Substitutions in an antibody Fv against an Enterococcus helix-turn-helix transcriptional regulator

Target sequence: MNSLKKARIEKGLSQKEAAKGIGISYSLLVKLENGLRGASDKNKVKIALFYDSTVQDIFFENSITNGEGVAR

Starting Fv, numbered sequentially along each chain: VH: EVQLVESGGGLVQPGGSLRLSCAASGFSSSYLLMHWVRQAPGKGLEWVAYIFDWVNVTSYADSVKGRFTISADTSKNTAYLQMNSLRAEDTAVYYCARRDQYFYSFRSFTNSFYFDYWGQGTLVTVSS VL: DIQMTQSPSSLSASVGDRVTITCRASQSISNRLAWYQQKPGKAPKLLIYSASTLHSGVPSRFSGSRSGTDFTLTISSLQPEDFATYYCQQSRSKPWTFGQGTKVEIK

Structure prediction before any mutation:
């Protein structure tokens, strides 16, 4: 489970609820959580603010081996 | 020289409205990230709201949600607090405050909001 | 909401005294705790952030520490300019809440 999905589950939110709270589309959040799309810099900040977290913890924790787009 | 200057405080009747301004100068960023914190006479500090205009994020304390609106004019480096449906318990000195965050990397952005810059405060009195 | 319980509410001390003020968070806030000094009629001034990091220009007689959810501000040798009210503030999650304050008065 990536740190983005973990943050949502820890808040007890559905993807629809979280997307509304963040101010992004449901479809975008689903794609972000499933690794199908990278978040823009603005969306990284919006998401971190919504979860009371940091861009580092949401998007770069455990990223020693998991750079976006590695091998894909 | 970094400065925050509040204006717009005054005496207003219950149910009335007032608009506060916070003019910022000396910051090098092209965005506005500003908080409002209030202090009732003889009481402690209460966070009220913040705006981060670069990402269009606002947030409010429950005590003011639905009555207060925070906004920004980035071209004037000014944040505003529109206060509607005012109540006696809204009587306070209102400070604008911010943390000076320079981020040259989005990884270094932090949501840890403590305030190293404060304005002088503007008094709002809500009384019949 | 994270509640910050500050104690004592007031204390009397003499110049040269060691002063300790405590603040307890109602839940874990990591090291996300700031201390402020406020004098009458003035805005708060940041003293310490991240529990123990001294803000630029703050005298070294001020220090902060953390043990779990308990946080301490210490003034090692009180000076005349240190008579003020002190607040803690958690910066972990919104709403960013403050302690009730500790007034440090001249004995």
């Amino acid at each position: 489970m990536n740190s983005l999905k973990k943050a949502r589950i820890e808040k007890g939110l559905s993807q629809k609820e979280a997307a509304k709270g963040i101010g992004i589309s449901y479809s975008l959040l689903v794609k972000l959580e499933n690794g199908l799309r990278g978040a823009s810099d603005k969306n990284k900040v919006k998401i971190a603010l919504f979860y009371d977290s940091t861009v580092q913890d949401i998007f770069f924790e455990n990223s020693i081996t998991n750079g976006e787009g590695v091998a894909r | 020289e970094v400065q925050l200057v509040e204006s717009g405080g005054g005496l207003v009747q219950p149910g009335g409205s007032l608009r506060l301004s916070c003019a910022a100068s000396g910051f090098s960023s092209s965005y506005l990230l500003m908080h409002w914190v209030r202090q009732a006479p003889g009481k402690g500090l209460e966070w009220v709201a913040y705006i981060f205009d670069w990402v269009n994020v606002t947030s409010y304390a429950d005590s003011v949600k639905g009555r207060f609106t925070i906004s920004a004019d980035t071209s004037k480096n000014t944040a505003y607090l529109q206060m509607n449906s005012l109540r006696a318990e809204d009587t306070a000195v209102y400070y604008c405050a911010r943390r000076d965050q320079y981020f040259y990397s989005f990884r270094s952005f932090t949501n840890s909001f403590y305030f190293d810059y404060w304005g002088q405060g503007t008094l709002v009195t809500v009384s019949s | 909401d994270i509640q910050m319980t500050q104690s004592p509410s007031s204390l009397s001390a003499s110049v040269g005294d060691r002063v300790t003020i405590t603040c307890r968070a109602s839940q874990s806030i990591s090291n996300r705790l700031a201390w402020y000094q406020q004098k009458p009629g003035k805005a708060p001034k940041l003293l310490i952030y991240s529990a123990s990091t001294l803000h630029s220009g703050v005298p070294s007689r001020f220090s902060g520490s953390r043990s779990g959810t308990d946080f301490t501000l210490t003034i090692s040798s009180l000076q005349p300019e240190d008579f003020a009210t002190y607040y803690c503030q958690q910066s972990r999650s919104k709403p960013w809440t403050f302690g009730q304050g500790t007034k440090v008065e001249i004995k």

All structures and binding effects here are predicted from computer-built interfaces, not measured.

Given heavy R107->S, the first mutant is expected to bind about as well as its parent, the starting Fv. The pose shifts and the arginine's hydrogen bond to target Q56 goes, but serine still lies against target F60. The long, charged side chain seems dispensable.

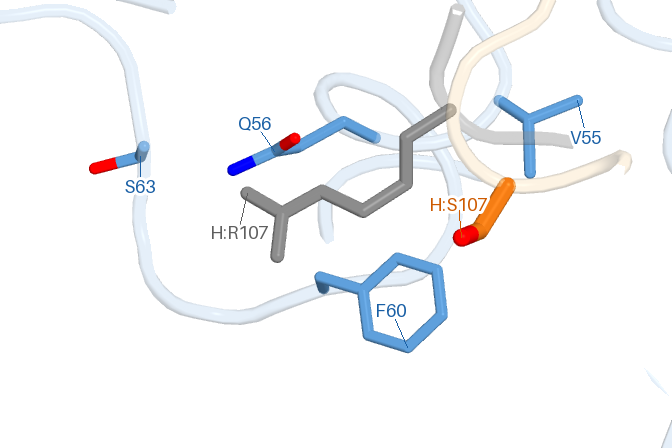
Heavy R107->S near target Q56 and F60, with the old side chain gray, the new one orange and target residues blue. Throughout, dashed lines are the polar contacts of just the one model drawn; the text goes by what most predictions agree on, which may be fewer bonds.

Taken alone, the heavy F106->L mutant is predicted to bind more tightly than the parent. The phenylalanine in CDR-H3 rests on target D41, and leucine keeps that contact while adding target V55. A smaller aliphatic group probably settles more easily against this hydrophobic spot. This mutant becomes the parent.

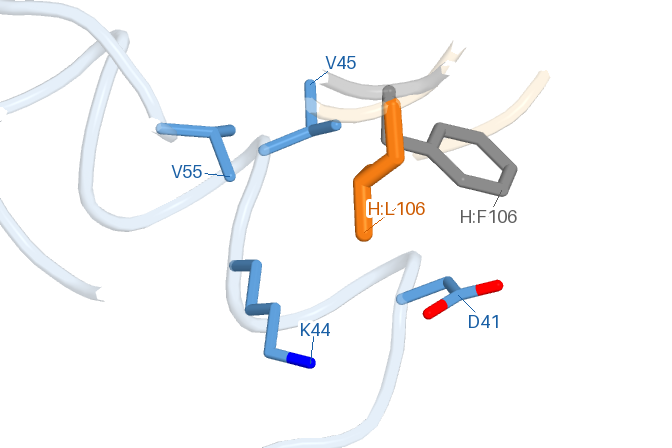
Heavy F106->L among target D41, K44, V45 and V55, with the old binder laid onto the new pose.

With heavy Y50->D/F52->Y/N111->H, predicted engagement of the target wanes sharply. Heavy Y52 adds target L49 to its contact with V45, but heavy D50 makes no steady contact, and heavy H111 gives up the asparagine's hold on target D52 and S53. The pose shifts, taking heavy L106 off the target. Placing a carboxylate near a leucine may contribute, though the substitutions cannot be separated.

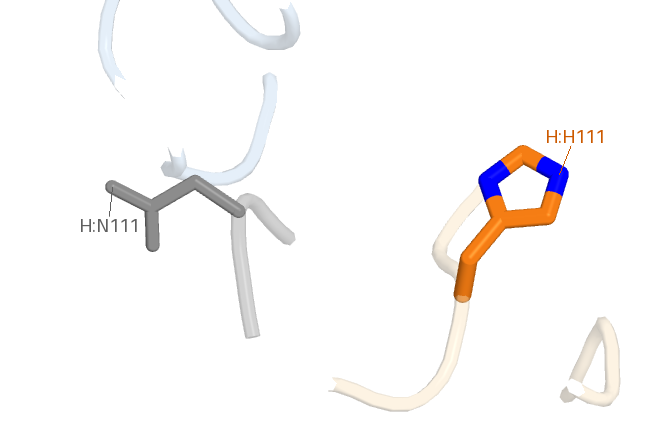
Heavy N111->H, with the old binder laid onto the new pose and no target residue near enough to draw.

On its own, heavy V55->I appears to disfavor binding strongly in the prediction. Isoleucine touches the same target K42, V45 and K46, but its CDR-H2 neighbors suffer: heavy F52 loses target V45, heavy W54 loses target D41, and heavy V57 loses target L49. I read this as a snug site where an extra methyl group props the loop away from the helix.

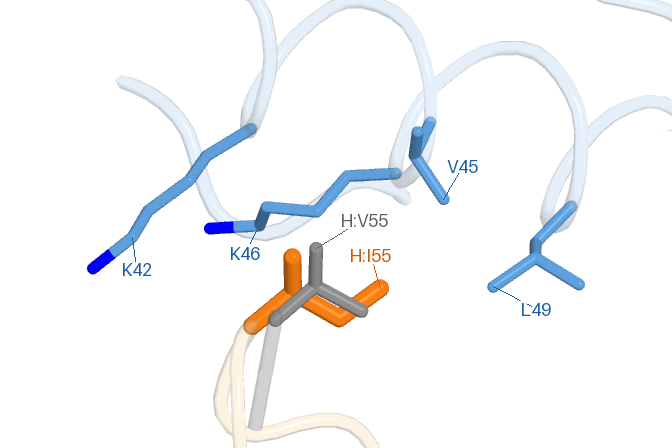
Heavy V55->I beside target K42, V45, K46 and L49.

Once heavy W54->T/V55->Q/F109->V is introduced, binding is expected to fall far below the parent's. In the parent, heavy W54 and V55 cover the helix around target K42 and V45, while heavy F109 covers target V45, A48, L49 and V55. The mutant cannot be placed reliably, so its contacts are unknown, but removing so much hydrophobic surface is a plausible cause.

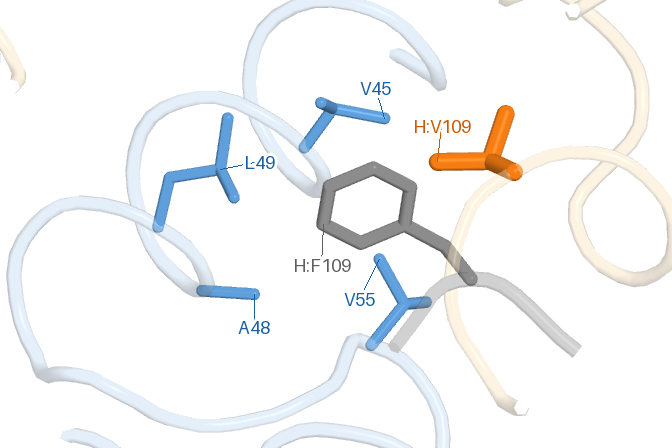
Heavy F109->V with target V45, A48, L49 and V55.

Given heavy R107->Y/F113->M with light K94->A, the mutant is expected to fall well short of the parent. Again no trustworthy pose emerges. The original heavy residues touch target F60 and L49, respectively, and light K94 forms a salt bridge with target D52 and a hydrogen bond to the L49 backbone. Alanine can make neither bond, which makes it a suspect, though an unproven one.

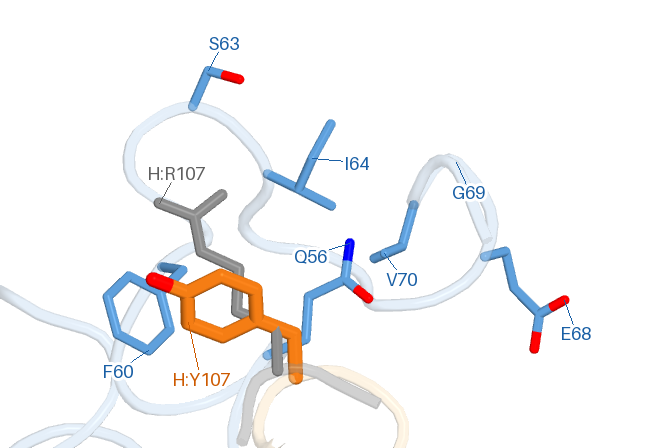
Heavy R107->Y with nearby target residues, including Q56, F60 and I64.

The heavy L106->V/S108->Y/S112->N mutant is predicted to bind more tightly than the parent. In a shifted pose, heavy V106 keeps target D41 and exchanges target V55 for V45, while heavy Y108 and N112 only graze the target. Heavy R99 gains a salt bridge to target E68, and heavy R107 a hydrogen bond to target Q56. The benefit may come from reseating CDR-H3 as a whole, and all three substitutions are carried forward.

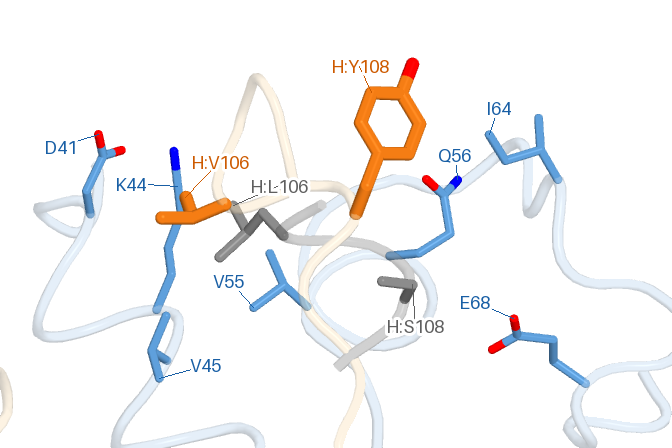
Heavy L106->V/S108->Y with target residues including D41, V45, V55 and Q56.

With heavy F52->Y/W54->M and light S50->Y, modelled engagement weakens greatly. Heavy Y52 still meets target V45, and light Y50 settles on target E68, which loses its salt bridge to heavy R99. Methionine merely brushes target K42, where tryptophan spanned D41, K42 and V45. The missing indole face is the likeliest explanation, although it is not tested alone.

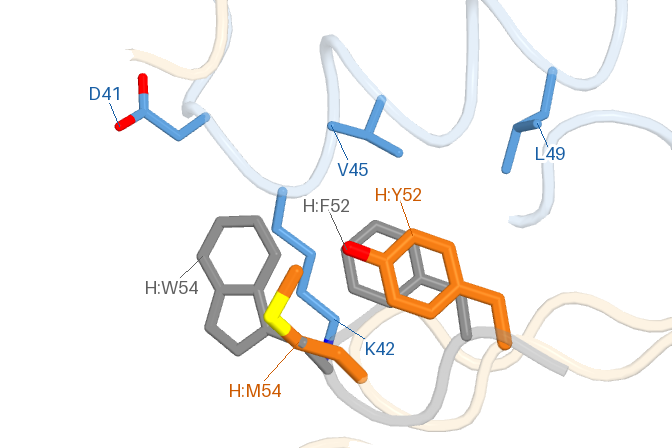
Heavy F52->Y/W54->M against target D41, K42, V45 and L49.

Taken together, heavy T110->D/N111->P appears to favor binding in the model. Heavy D110 now rests on target T54, and proline trades the asparagine's hydrogen bond to the target D52 backbone for packing against both D52 and S53. As the pose shifts, heavy F109 pairs its backbone with target V55, heavy W54 bonds through the backbone to target K42, and heavy Y50 reaches target L49. Proline may stiffen the loop in a useful shape. The salt bridge to target E68 disappears, yet this mutant becomes the parent.

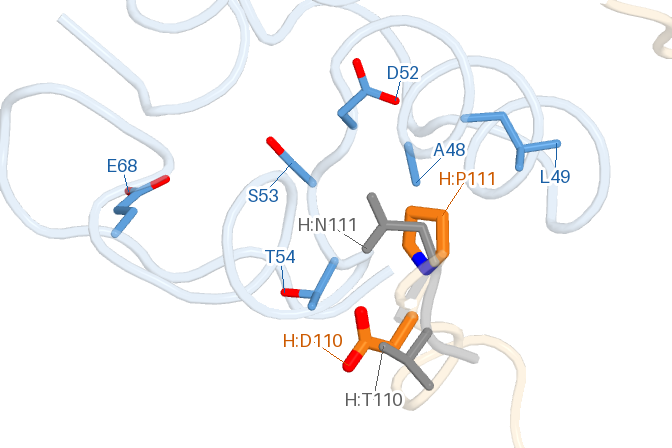
Heavy T110->D/N111->P beside target L49, D52, S53 and T54.

Once heavy R107->S/F109->P and light S93->N are combined, binding is expected to decrease steeply. Heavy P109 keeps only target V45 and, lacking an amide hydrogen, cannot donate a backbone hydrogen bond. Heavy S107 leaves target Q56 and F60, and light N93 scarcely reaches target D52. New contacts from heavy Y108 in the shifted pose do not compensate. Since serine was tolerated earlier, I suspect the proline most.

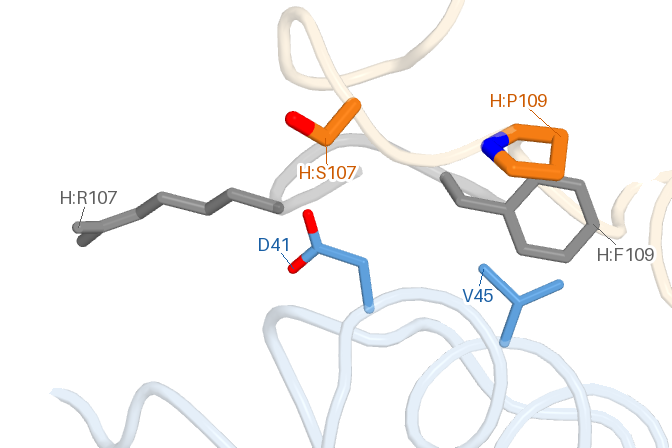
Heavy R107->S/F109->P near target D41 and V45, with the old binder laid onto the new pose.

Given heavy R107->E, the mutant is expected to match the parent, which is retained. Glutamate still hydrogen-bonds to target Q56 and lies on target F60. Reversing the charge makes little difference, suggesting that this position contributes no important electrostatic attraction.

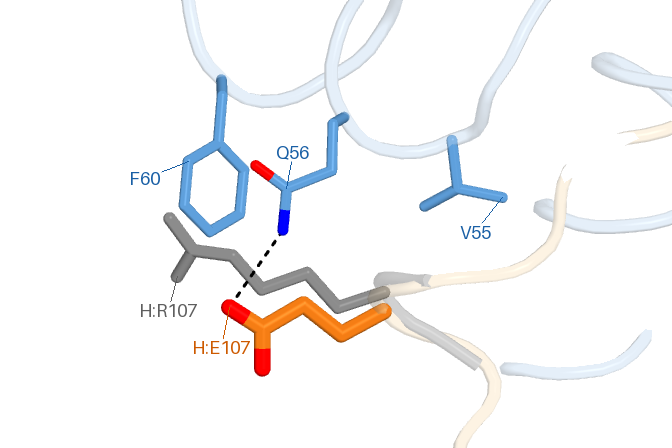
Heavy R107->E beside target V55, Q56 and F60.

Heavy R107->E with light S93->R is predicted to bind about as tightly as the parent, which again stays. Here the glutamate only skims target V55 and Q56. Light R93 leans on target D52 as the serine did, without forming a salt bridge, so the added charge seems to buy nothing.

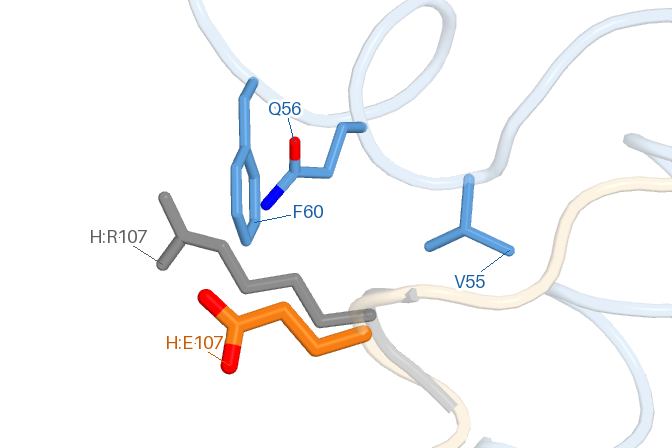
Heavy R107->E in the double mutant, with target V55, Q56 and F60.

With heavy V106->F/F109->K and light S93->R, predicted engagement drops drastically. In the parent, heavy V106 fits among target D41, K44, V45 and V55, but phenylalanine only grazes the last of these. Heavy K109 abandons the hydrophobic patch, and the shifted pose brings light R93 near the like charge of target K11. A lysine is probably a poor partner for the aliphatic surface that heavy F109 covered.

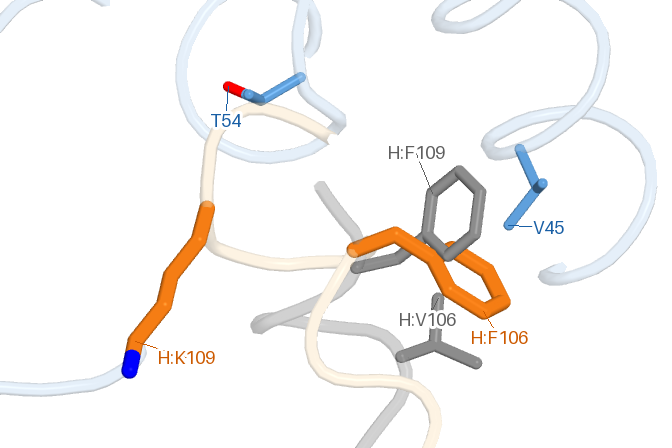
Heavy V106->F/F109->K near target V45 and T54, with the old binder laid onto the new pose.

As a pair, heavy P111->R and light K94->Y appear to disfavor predicted binding heavily. The arginine looks attractive, with a salt bridge to target D52 and hydrogen bonds to the D52 and S53 backbone. But the tyrosine forfeits the lysine's own salt bridge to D52 and its bonds to the target L49 and F50 backbone, and heavy Y50, W54 and R107 lose contacts too. An ion pair elsewhere apparently cannot make up for losing the lysine and proline together.

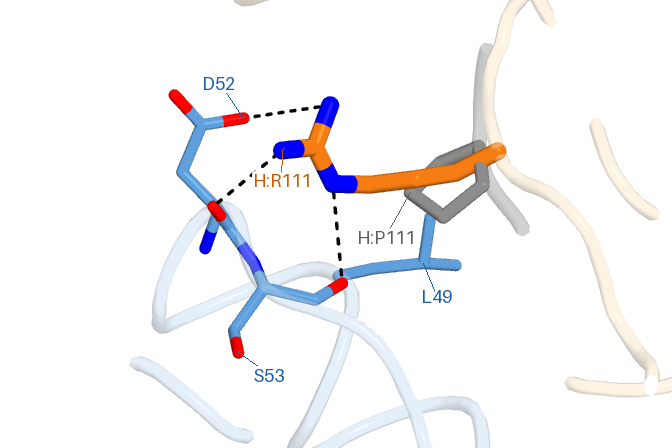
Heavy P111->R with target L49, D52 and S53, the old binder laid onto the new pose.

Once heavy S28->T/P111->N is made, binding is expected to decrease relative to the parent. Heavy position 28 makes no steady contact either way. Asparagine bonds to the target S53 backbone, but heavy R107 and F109 lose their backbone pairing with target Q56 and V55. This supports the idea that proline helps by holding the loop in register.

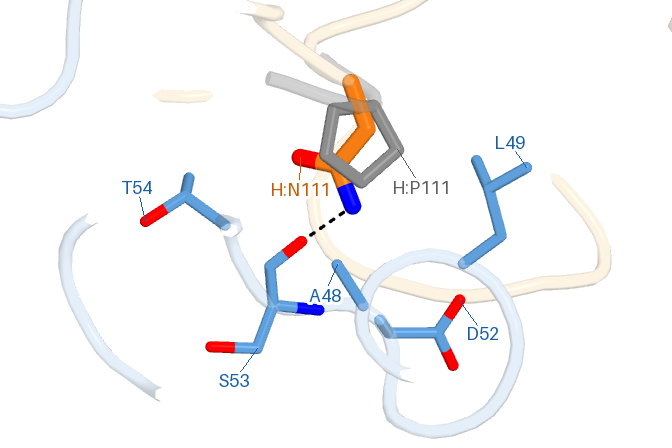
Heavy P111->N near target D52, S53 and T54, with the old binder laid onto the new pose.

Given heavy R107->D/F109->Y/D110->S, the mutant is expected to fall short of the parent. Heavy D107 gains a salt bridge to target K44 but loses the backbone bond to Q56, while heavy S110 still touches target T54. Heavy Y109 keeps its backbone pairing yet no longer packs against target A48 or V55, perhaps because its hydroxyl fits poorly in this nonpolar patch.

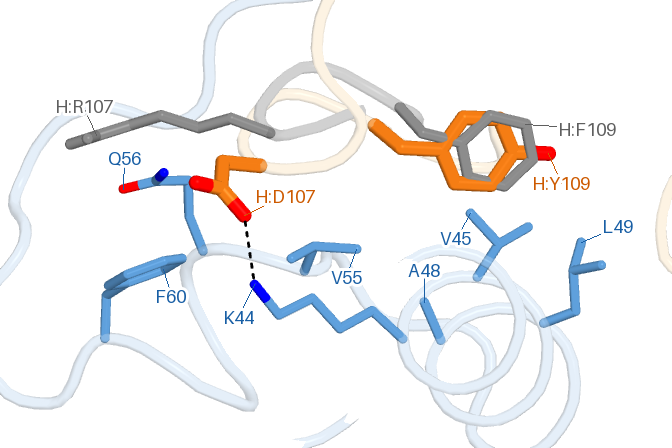
Heavy R107->D/F109->Y among target K44, V45, A48, L49, V55, Q56 and F60, with the old binder laid onto the new pose.

The best design therefore carries heavy F106->V/S108->Y/T110->D/N111->P/S112->N. It is predicted to bind far better than the starting Fv, with a confidently modelled interface.

Final Fv: VH: EVQLVESGGGLVQPGGSLRLSCAASGFSSSYLLMHWVRQAPGKGLEWVAYIFDWVNVTSYADSVKGRFTISADTSKNTAYLQMNSLRAEDTAVYYCARRDQYFYSVRYFDPNFYFDYWGQGTLVTVSS VL: DIQMTQSPSSLSASVGDRVTITCRASQSISNRLAWYQQKPGKAPKLLIYSASTLHSGVPSRFSGSRSGTDFTLTISSLQPEDFATYYCQQSRSKPWTFGQGTKVEIK

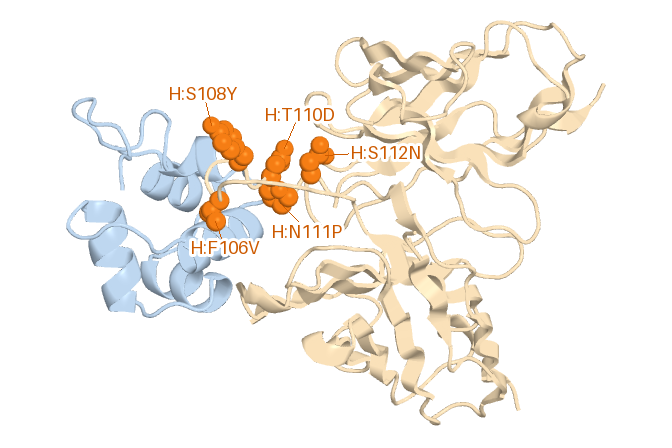
The final complex, with the target pale blue, the binder pale orange and side chains that differ from the start as orange spheres.

The predictions favor close hydrophobic cover over target V45, A48, L49 and V55. That means tryptophan at heavy 54, valine at heavy 55, a small aliphatic residue at heavy 106 and phenylalanine at heavy 109, flanked by heavy Y50, F52, V57 and F113. They also favor CDR-H3 backbone pairing with target V55 and Q56, apparently helped by proline at heavy 111, and a lysine at light 94 to meet target D52 and the neighboring backbone. Heavy 107 accepts serine or either charge.

The models argue against extra bulk at heavy 55 and, from combined substitutions only, against replacing heavy W54, heavy F109 or light K94. A new salt bridge is not worth pursuing at the expense of the packing and backbone pairing already in place.